The target is the phage gp6-like head-tail connector protein.

Target sequence: MDEHKLLKPFKERMRVFHDLDDDNLSLILKSSESALKGLLGFDLMDYESGKELIMERSRYVFNDCLELFYDSFKNEIARLAIEEMEREYESKNDSTI

Starting binder, a nanobody numbered sequentially along its chain: QVQLVESGGALVQPGGSLRLSCAASGFTISKSIMRWYRQAPGKEREWVAGILLTLDVTSYEDSVKGRFTISRDDARNTVYLQMNSLKPEDTAVYYCAKVEYRSSRSRYLYWGQGTQVTVSS

Predicted starting complex, target first:
Amino acid sequence: MDEHKLLKPFKERMRVFHDLDDDNLSLILKSSESALKGLLGFDLMDYESGKELIMERSRYVFNDCLELFYDSFKNEIARLAIEEMEREYESKNDSTI
Amino acid sequence: QVQLVESGGALVQPGGSLRLSCAASGFTISKSIMRWYRQAPGKEREWVAGILLTLDVTSYEDSVKGRFTISRDDARNTVYLQMNSLKPEDTAVYYCAKVEYRSSRSRYLYWGQGTQVTVSS
Repeated sequence: MDEHKLLKPFKERMRVFHDLDDDNLSLILKSSESALKGLLGFDLMDYESGKELIMERSRYVFNDCLELFYDSFKNEIARLAIEEMEREYESKNDSTI
Repeated sequence: QVQLVESGGALVQPGGSLRLSCAASGFTISKSIMRWYRQAPGKEREWVAGILLTLDVTSYEDSVKGRFTISRDDARNTVYLQMNSLKPEDTAVYYCAKVEYRSSRSRYLYWGQGTQVTVSS
């Protein structure tokens, strides 16, 4: 199973000092990344605040309190969405510029 | 196949109002980030407003805050820009844009053809 890129910082946050749960923790991280991308419509790994949200959602999943995550982090999610909306992008439809 | 068609641009007097429409096809707006831009003569295209439709989160450029409002009609697959208290400085071609991701690290915009807004006495 491929290790999630956030596994090491996530284990540090969770104070997990062994490797016995690495596959399960990676699955939780992958699920959180997918769920937040589905909600927001863009890839959160490009943002430090996005990585934070992935790890916090994963901590809520691990502690069996996922139902509380969205309301607890709605302001952080909104700020990230605003940052994405204000980001400069490459034009694809170049008939004018 | 993504297409955006802006409409509703007109000549209006200062203090007037307009509602611009952006009809989308080739994708469903409800799971997208949609943006409005404008380009005044001799200037670069600038961001005006955006909406993340999954959460109804909106953001506006400072000079239009309180005057412009993004809204949506999911049944018509259309986004609107309500522009109130228009000023001569708002004169521009207004463009609707859809954010597209090519990969986890690449993002770019599809543009419509634009609609002209002119605010003049």

All structures and changes in binding described here are predictions, not measurements.

## Step 1: G50T

Q: Is predicted binding increased, decreased or unchanged by G50T in the binder's CDR2?

A: Decreased. Neither the starting design nor this variant can be placed reliably on the target, so contacts cannot explain the drop. The starting design remains the reference, the best design so far, on which each new step is built and judged.

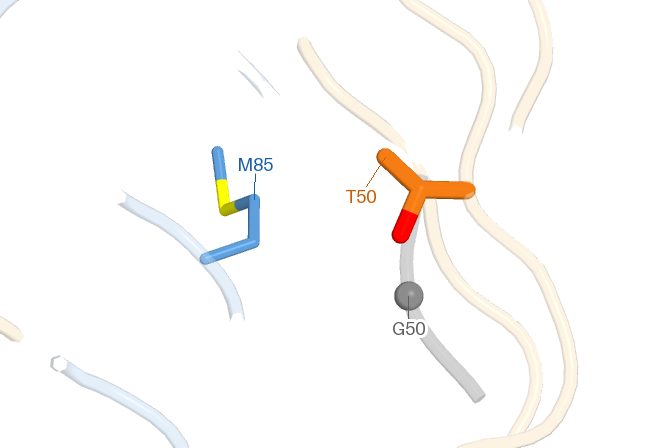
G50T near target M85, with the old side chain in gray, the new one in orange and the target's residues in blue. In every panel, a dashed line is a polar contact in that particular model; some don't hold up in repeat predictions, and the text doesn't count them.

## Step 2: R35N and L52V

Q: Is the version with R35N in CDR1 and L52V in CDR2 predicted to bind better than the reference?

A: No, it is predicted to be a poorer binder. There is still no trustworthy model of the complex, and the effects of the two substitutions cannot be separated. Neither is kept.

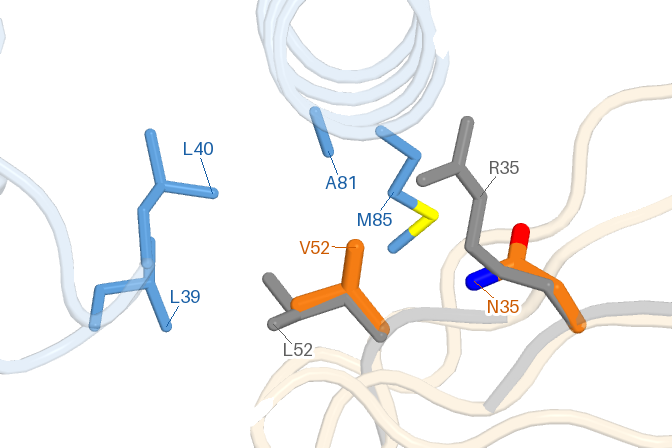
R35N and L52V with target L39, L40, A81 and M85, the old binder overlaid on the new pose.

## Step 3: L52N and L55I

Q: Is the effect of L52N and L55I, both in CDR2, on predicted affinity positive, negative or null?

A: Positive. The binder now takes up a defined position, with its N52 hydrogen-bonding to the backbone of target L40 and its I55 resting against target L39. An amide can pair with exposed backbone as leucine cannot, while isoleucine suits a nonpolar neighbor. Either or both may help, and the pair enters the reference.

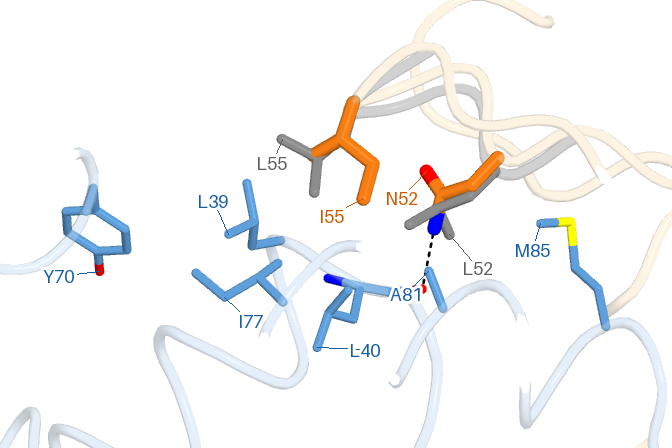
L52N and L55I with target L39, L40, Y70, I77, A81 and M85.

## Step 4: V99T

Q: Does V99T in CDR3 leave modelled binding increased, decreased or unchanged?

A: Increased. Threonine lies against target Y89 just as valine does, adding a hydroxyl to a similar shape. Elsewhere, binder L109 gains a backbone-to-backbone hydrogen bond with target E90, and binder Y110 meets target K92. Binder R102 also approaches that lysine, while binder I33 and S59 lose their packing with target G41 and M85, respectively. The benefit may come from how CDR3 settles. V99T is carried forward.

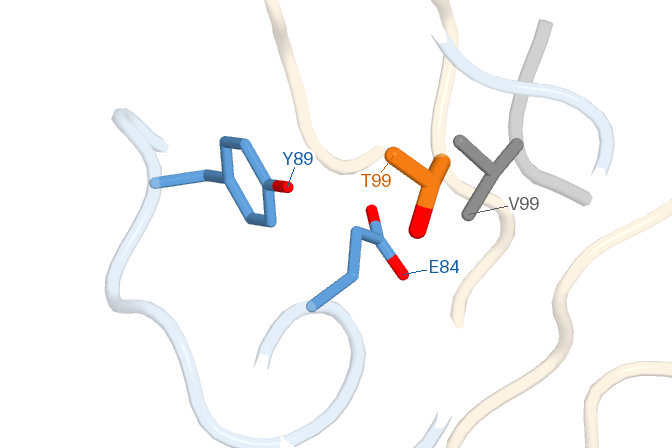
V99T with target E84 and Y89.

## Step 5: R102S

Q: Is the binder with R102S in CDR3 expected to outperform the reference?

A: No, they are predicted to be on par. Binder R102 sits near the like charge of target K92, whereas serine makes no lasting contact. Removing that apparent repulsion brings no clear gain, suggesting that it costs little. The reference stands.

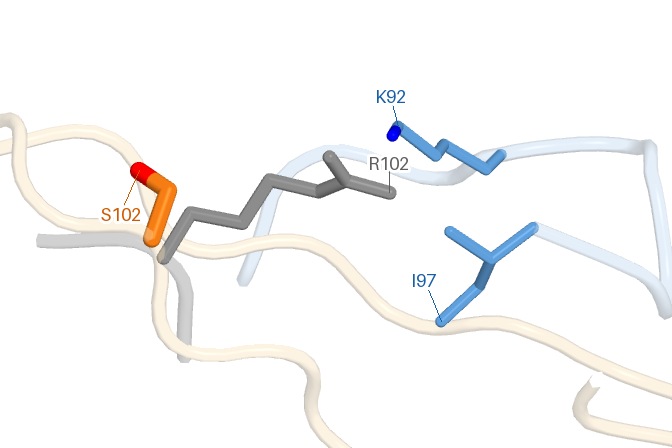
R102S with target K92 and I97.

## Step 6: I33L and I55V

Q: Do I33L in CDR1 and I55V in CDR2 have a positive, negative or null effect on computed affinity?

A: Negative. Binder I33 only grazes the target, while L33 leans on target F42. Binder V55 keeps the contact with target L39 and adds L40. Binder T54 also bonds to the backbone of target L39, and binder V57 reaches target M85.

However, binder R35 loses its hydrogen bond to the backbone of target M85, and binder T99 leaves target Y89. These losses may outweigh the gains. Both substitutions are dropped.

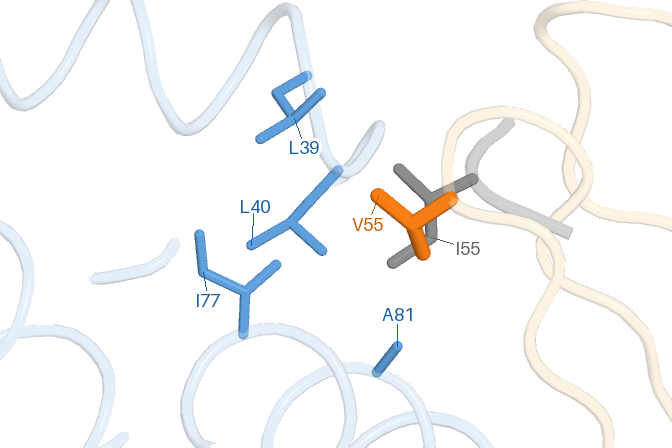
I55V with target L39, L40, I77 and A81.

## Step 7: I51W, N52W and R107N

Q: With I51W and N52W in CDR2 and R107N in CDR3, is predicted binding increased, decreased or unchanged?

A: Greatly decreased. The binder no longer docks convincingly. In the reference, its I51 only brushes target M85, its N52 bonds to the backbone of target L40, and its R107 forms a salt bridge with target D46 and lies against target Y89. Added bulk and lost polar partners are both plausible causes. None of the three is kept.

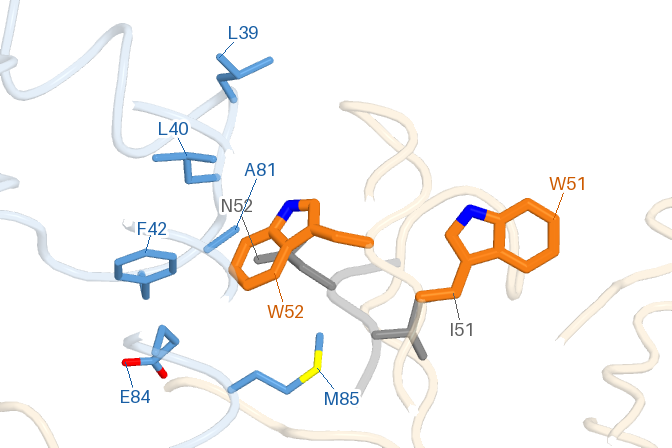
N52W and I51W with target L39, L40, F42, A81, E84 and M85.

## Step 8: K31T

Q: Does K31T in CDR1 make a better predicted binder than the reference?

A: No, they are about level. Neither lysine nor threonine holds a contact here, which fits the result. Binder R107 gains packing against target R87 without evident benefit, and the reference stays as it is.

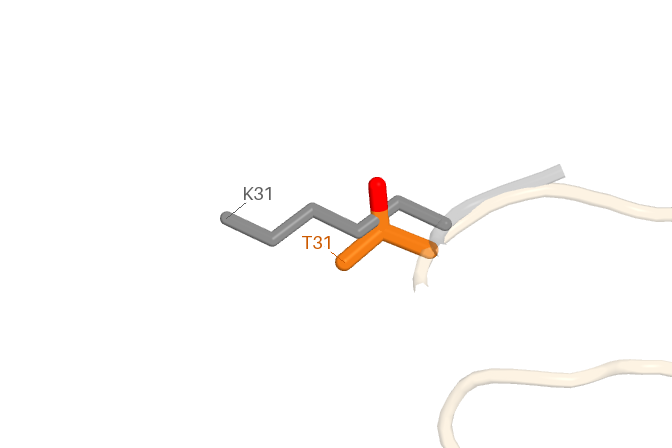
K31T, with no target residue near enough to draw.

## Step 9: K31T, R102S and L109D

Q: Is the combined effect of K31T in CDR1 and R102S and L109D in CDR3 on predicted affinity positive, negative or null?

A: Positive. The contacts do not explain it. Binder L109 lies against target Y89 and pairs its backbone with target E90 and K92, yet none of the new residues engages the target steadily. Binder R35 and T99 also lose target Y89, and binder R107 loses its salt bridge with target D46.

K31T and R102S are each neutral alone, which points to L109D or to the combination, but L109D is not tested by itself. All three join the reference.

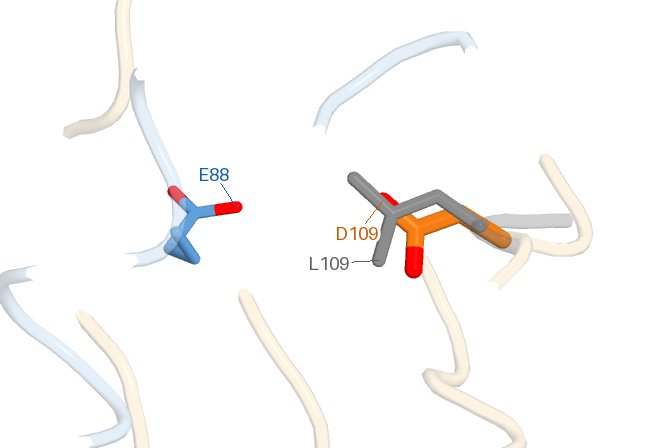
L109D with target E88, the old binder overlaid on the new pose.

## Step 10: S59M

Q: Is computed binding increased, decreased or unchanged by S59M in CDR2?

A: Sharply decreased. Binder S59 nestles against target I82 and M85 and hydrogen-bonds to target E86. Methionine touches the same residues but loses the bond. The binder shifts, bringing its Y101 onto target G41 and its R107 into a salt bridge with target E84. The site seems to suit a small hydroxyl side chain, and serine stays.

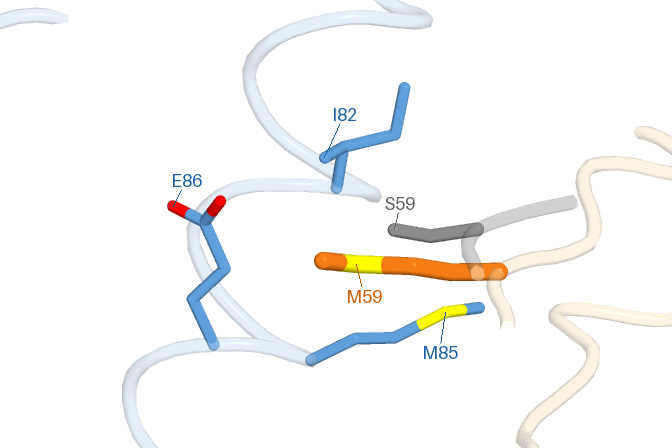
S59M with target I82, M85 and E86.

## Step 11: R35Y and R107Y

Q: Is the version with R35Y in CDR1 and R107Y in CDR3 predicted to be the better binder?

A: No, it is modelled as far poorer. Binder Y35 still meets target M85 but cannot replace arginine's salt bridge with target E84. Binder position 107 makes only glancing contact before and after. The complex rearranges, with binder Y37 bonding to target K92 and binder R105 nearing the like charge of target R87. The lost salt bridge is a plausible cause, though not an isolated one. Neither substitution is kept.

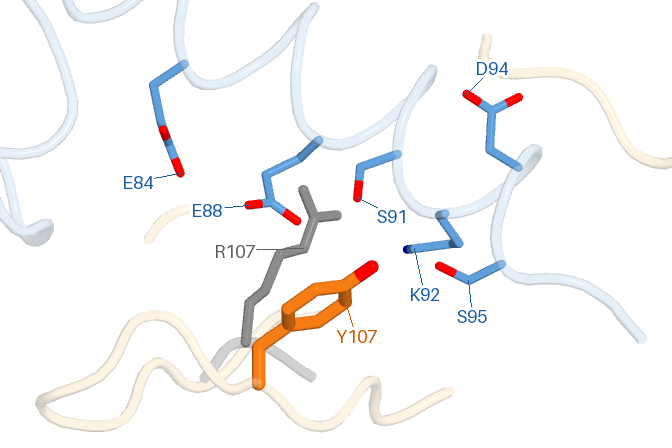
R107Y with target E84, E88, S91, K92, D94 and S95.

## Step 12: I33N and Y101L

Q: Is the effect of I33N in CDR1 and Y101L in CDR3 on modelled affinity positive, negative or null?

A: Roughly null. Binder N33 replaces isoleucine's faint contacts with a hydrogen bond to the backbone of target L40. Binder L101 keeps target F42 and adds Y89, but gives up tyrosine's packing and hydrogen bond with target E84. Binder I55 gains target L40, while binder V57 loses target A81. Gains and losses may cancel, and the reference is unchanged.

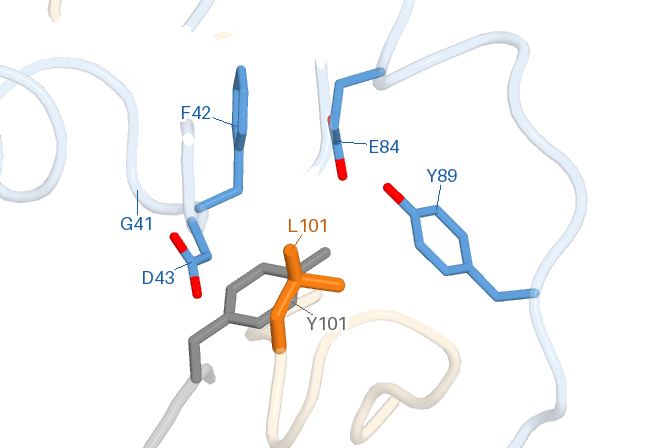
Y101L with target G41, F42, D43, E84 and Y89.

## Step 13: I55G and S106T

Q: Do I55G in CDR2 and S106T in CDR3 leave predicted binding increased, decreased or unchanged?

A: Greatly decreased. No reliable placement remains. Binder I55 covers target L39 in the reference, whereas binder S106 has no stable partner. Stripping away the nonpolar side chain is therefore the likelier cause, although the pair is tested together. Both are discarded.

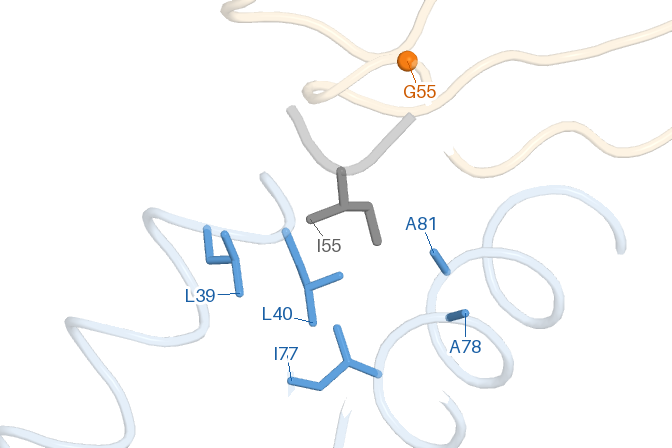
I55G with target L39, L40, I77, A78 and A81, the variant overlaid on the reference pose.

## Step 14: R35K and S106R

Q: Is the binder with R35K in CDR1 and S106R in CDR3 expected to bind better than the reference?

A: Yes, it is the better predicted binder. Binder K35 preserves arginine's salt bridge with target E84 and its packing against M85. Binder R106 reaches target K92 where serine has no regular contact, and binder N52 gains packing against target A81. A slimmer cation at 35, longer reach at 106, or both may improve the fit. Both are carried forward.

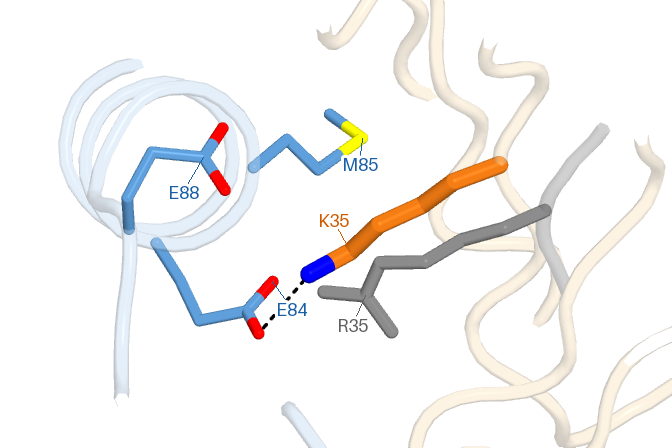
R35K with target E84, M85 and E88.

## Step 15: S59N

Q: Does S59N in CDR2 have a positive, negative or null effect on predicted affinity?

A: Strongly negative. Asparagine keeps serine's contact with target I82 and its hydrogen bond to target E86. Further away, binder N52 loses target A81, and binder R105 loses its salt bridge with target D46 and its proximity to target K5. Taken with S59M, this suggests that small size matters here even when the bond survives. Serine is retained.

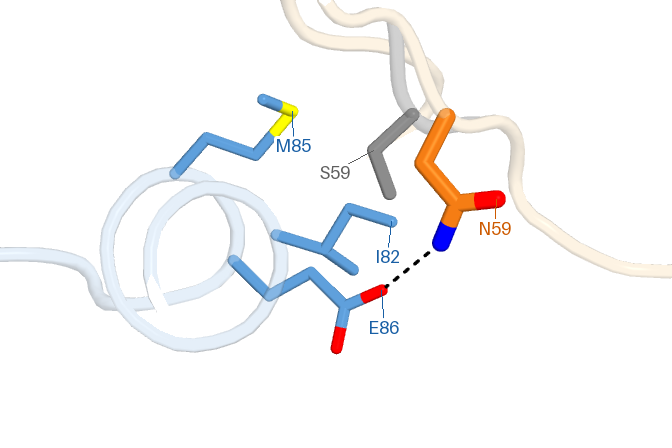
S59N with target I82, M85 and E86.

## Step 16: I33L and Y108F

Q: Is modelled binding increased, decreased or unchanged by I33L in CDR1 and Y108F in CDR3?

A: Decreased by a wide margin. Binder residue 33 moves from target G41 and E84 to F42, and binder residue 108 from target N93 to K92. As the binder shifts, its N52 leaves target A81, its R105 loses the salt bridge with target D46, and its R107 nears the positive target R87. I33L also accompanies the decline in step 6, so branching may matter, but it is not tested alone. The reference stands.

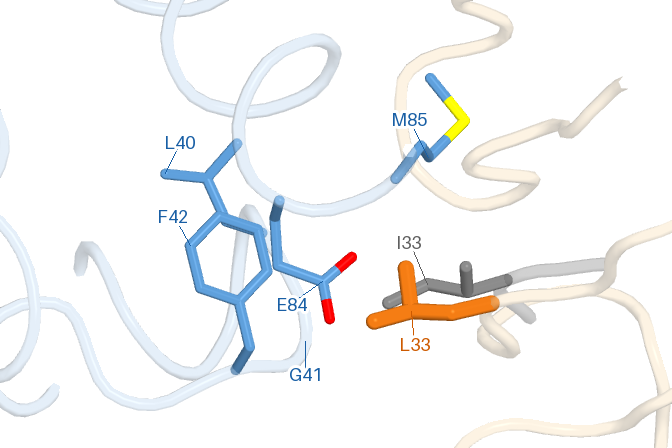
I33L with target L40, G41, F42, E84 and M85.

## Step 17: I55F and V57N

Q: Do I55F and V57N, both in CDR2, give a better predicted binder?

A: No, a much poorer one, with no dependable position on the target. In the reference, binder I55 sits against target L39 and L40, and binder V57 against target A78, A81 and I82. This nonpolar patch may have no room for a ring, or may offer an amide little to bond with. Neither substitution is kept.

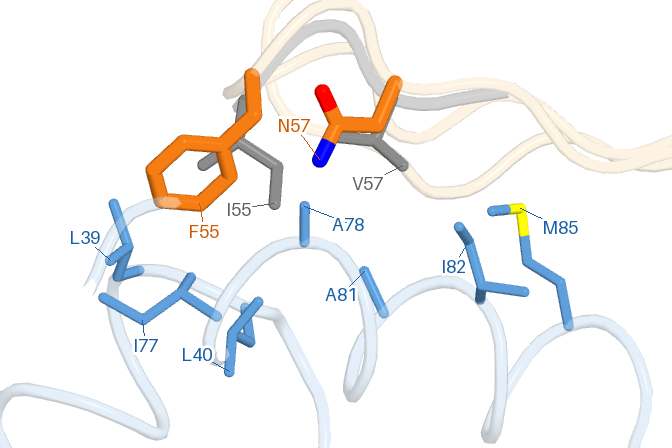
V57N and I55F with target L39, L40, A78, A81 and I82, the variant overlaid on the reference pose.

## Step 18: Y101F and R107T

Q: Is the effect of Y101F and R107T in CDR3 on computed affinity positive, negative or null?

A: Negative. Binder F101 keeps tyrosine's packing and adds target G41, but lacks the hydroxyl that bonds to target E84. Binder T107, like arginine, touches target Y89.

The binder repositions, so that its K35 bonds to the backbone of target E84 and R87 and its R45 pairs with target E88. In exchange, binder I33 loses target G41, binder N52 loses target A81, and binder S59 loses its bond to target E86. The trade appears unfavorable, and the pair is dropped.

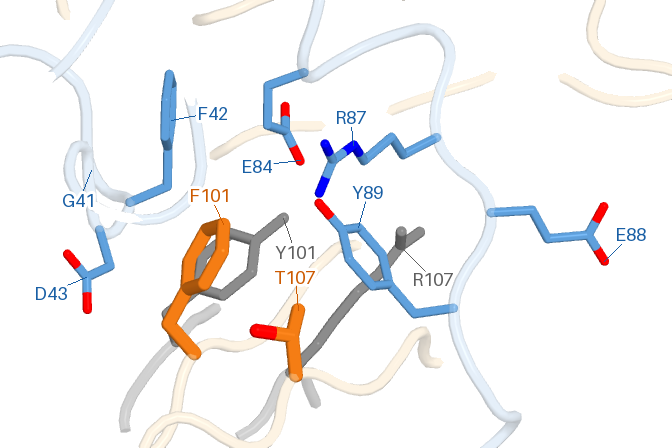
Y101F and R107T with target G41, F42, E84, R87, E88 and Y89.

## Step 19: T99V

Q: Does T99V, restoring the original CDR3 residue, leave predicted binding increased, decreased or unchanged?

A: Greatly decreased. Binder T99 only skims target E84, and valine holds no contact, yet the whole binder moves. Its K35 loses the salt bridge with target E84, its I33 leaves target G41, and its W47 loses packing against target M85. New salt bridges from binder R105 and R107 to target D43 and E84 apparently fail to compensate. Together with step 4, this suggests that the hydroxyl helps position CDR3. Threonine stays.

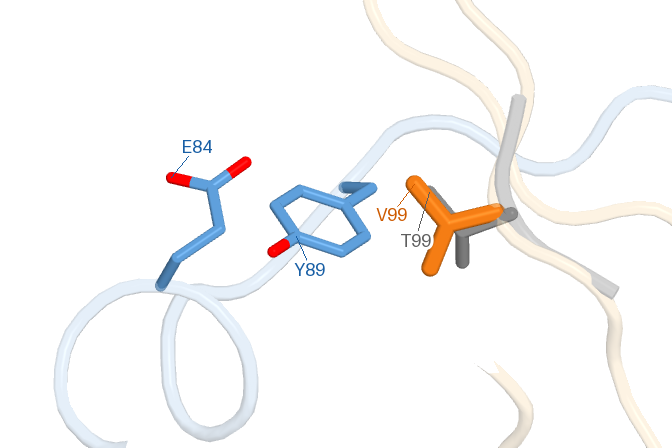
T99V with target E84 and Y89.

## The final design

The best design overall comes from step 14 and carries K31T, R35K, L52N, L55I, V99T, R102S, S106R and L109D. It is predicted to bind far better than the start, with a confidently modelled interface.

Final sequence: QVQLVESGGALVQPGGSLRLSCAASGFTISTSIMKWYRQAPGKEREWVAGINLTIDVTSYEDSVKGRFTISRDDARNTVYLQMNSLKPEDTAVYYCAKTEYSSSRRRYDYWGQGTQVTVSS

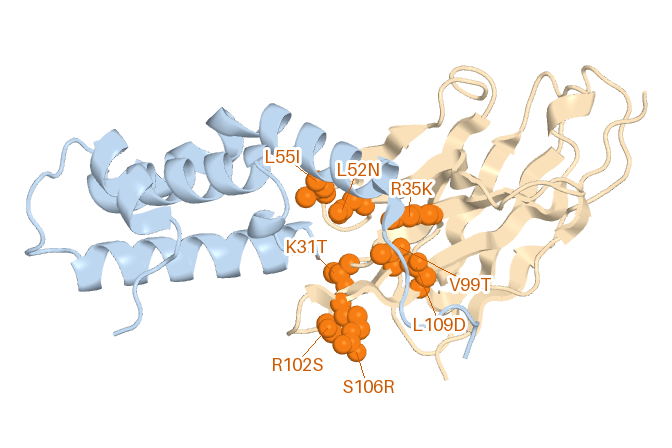
The final complex, with the target in pale blue, the binder in pale orange and side chains that differ from the start as orange spheres.

## What this target wants

In the binder's CDR2, the predictions favor branched nonpolar side chains, I55 and V57, over target L39, L40, A78, A81 and I82. Beside them, they favor an amide at binder 52 for the backbone of target L40, and a small serine at binder 59 for target E86.

Around target E84, the favored design offers a positive charge at 35, isoleucine at 33 and tyrosine at 101, although N33 with L101 does about as well in an earlier reference. Binder framework residue W47 holds target M85 and E86, while binder residues 105 to 108 reach target D43, D46, Y89, K92 and N93. Threonine is preferred to valine at binder 99 despite little direct contact.

The clearest things to avoid in the binder are larger residues at 59 and valine at 99. Less certainly, because these substitutions come in groups, the predictions disfavor an uncharged 35, leucine at 33, tryptophans at 51 and 52, a smaller or bulkier 55, a polar 57, and replacing R107.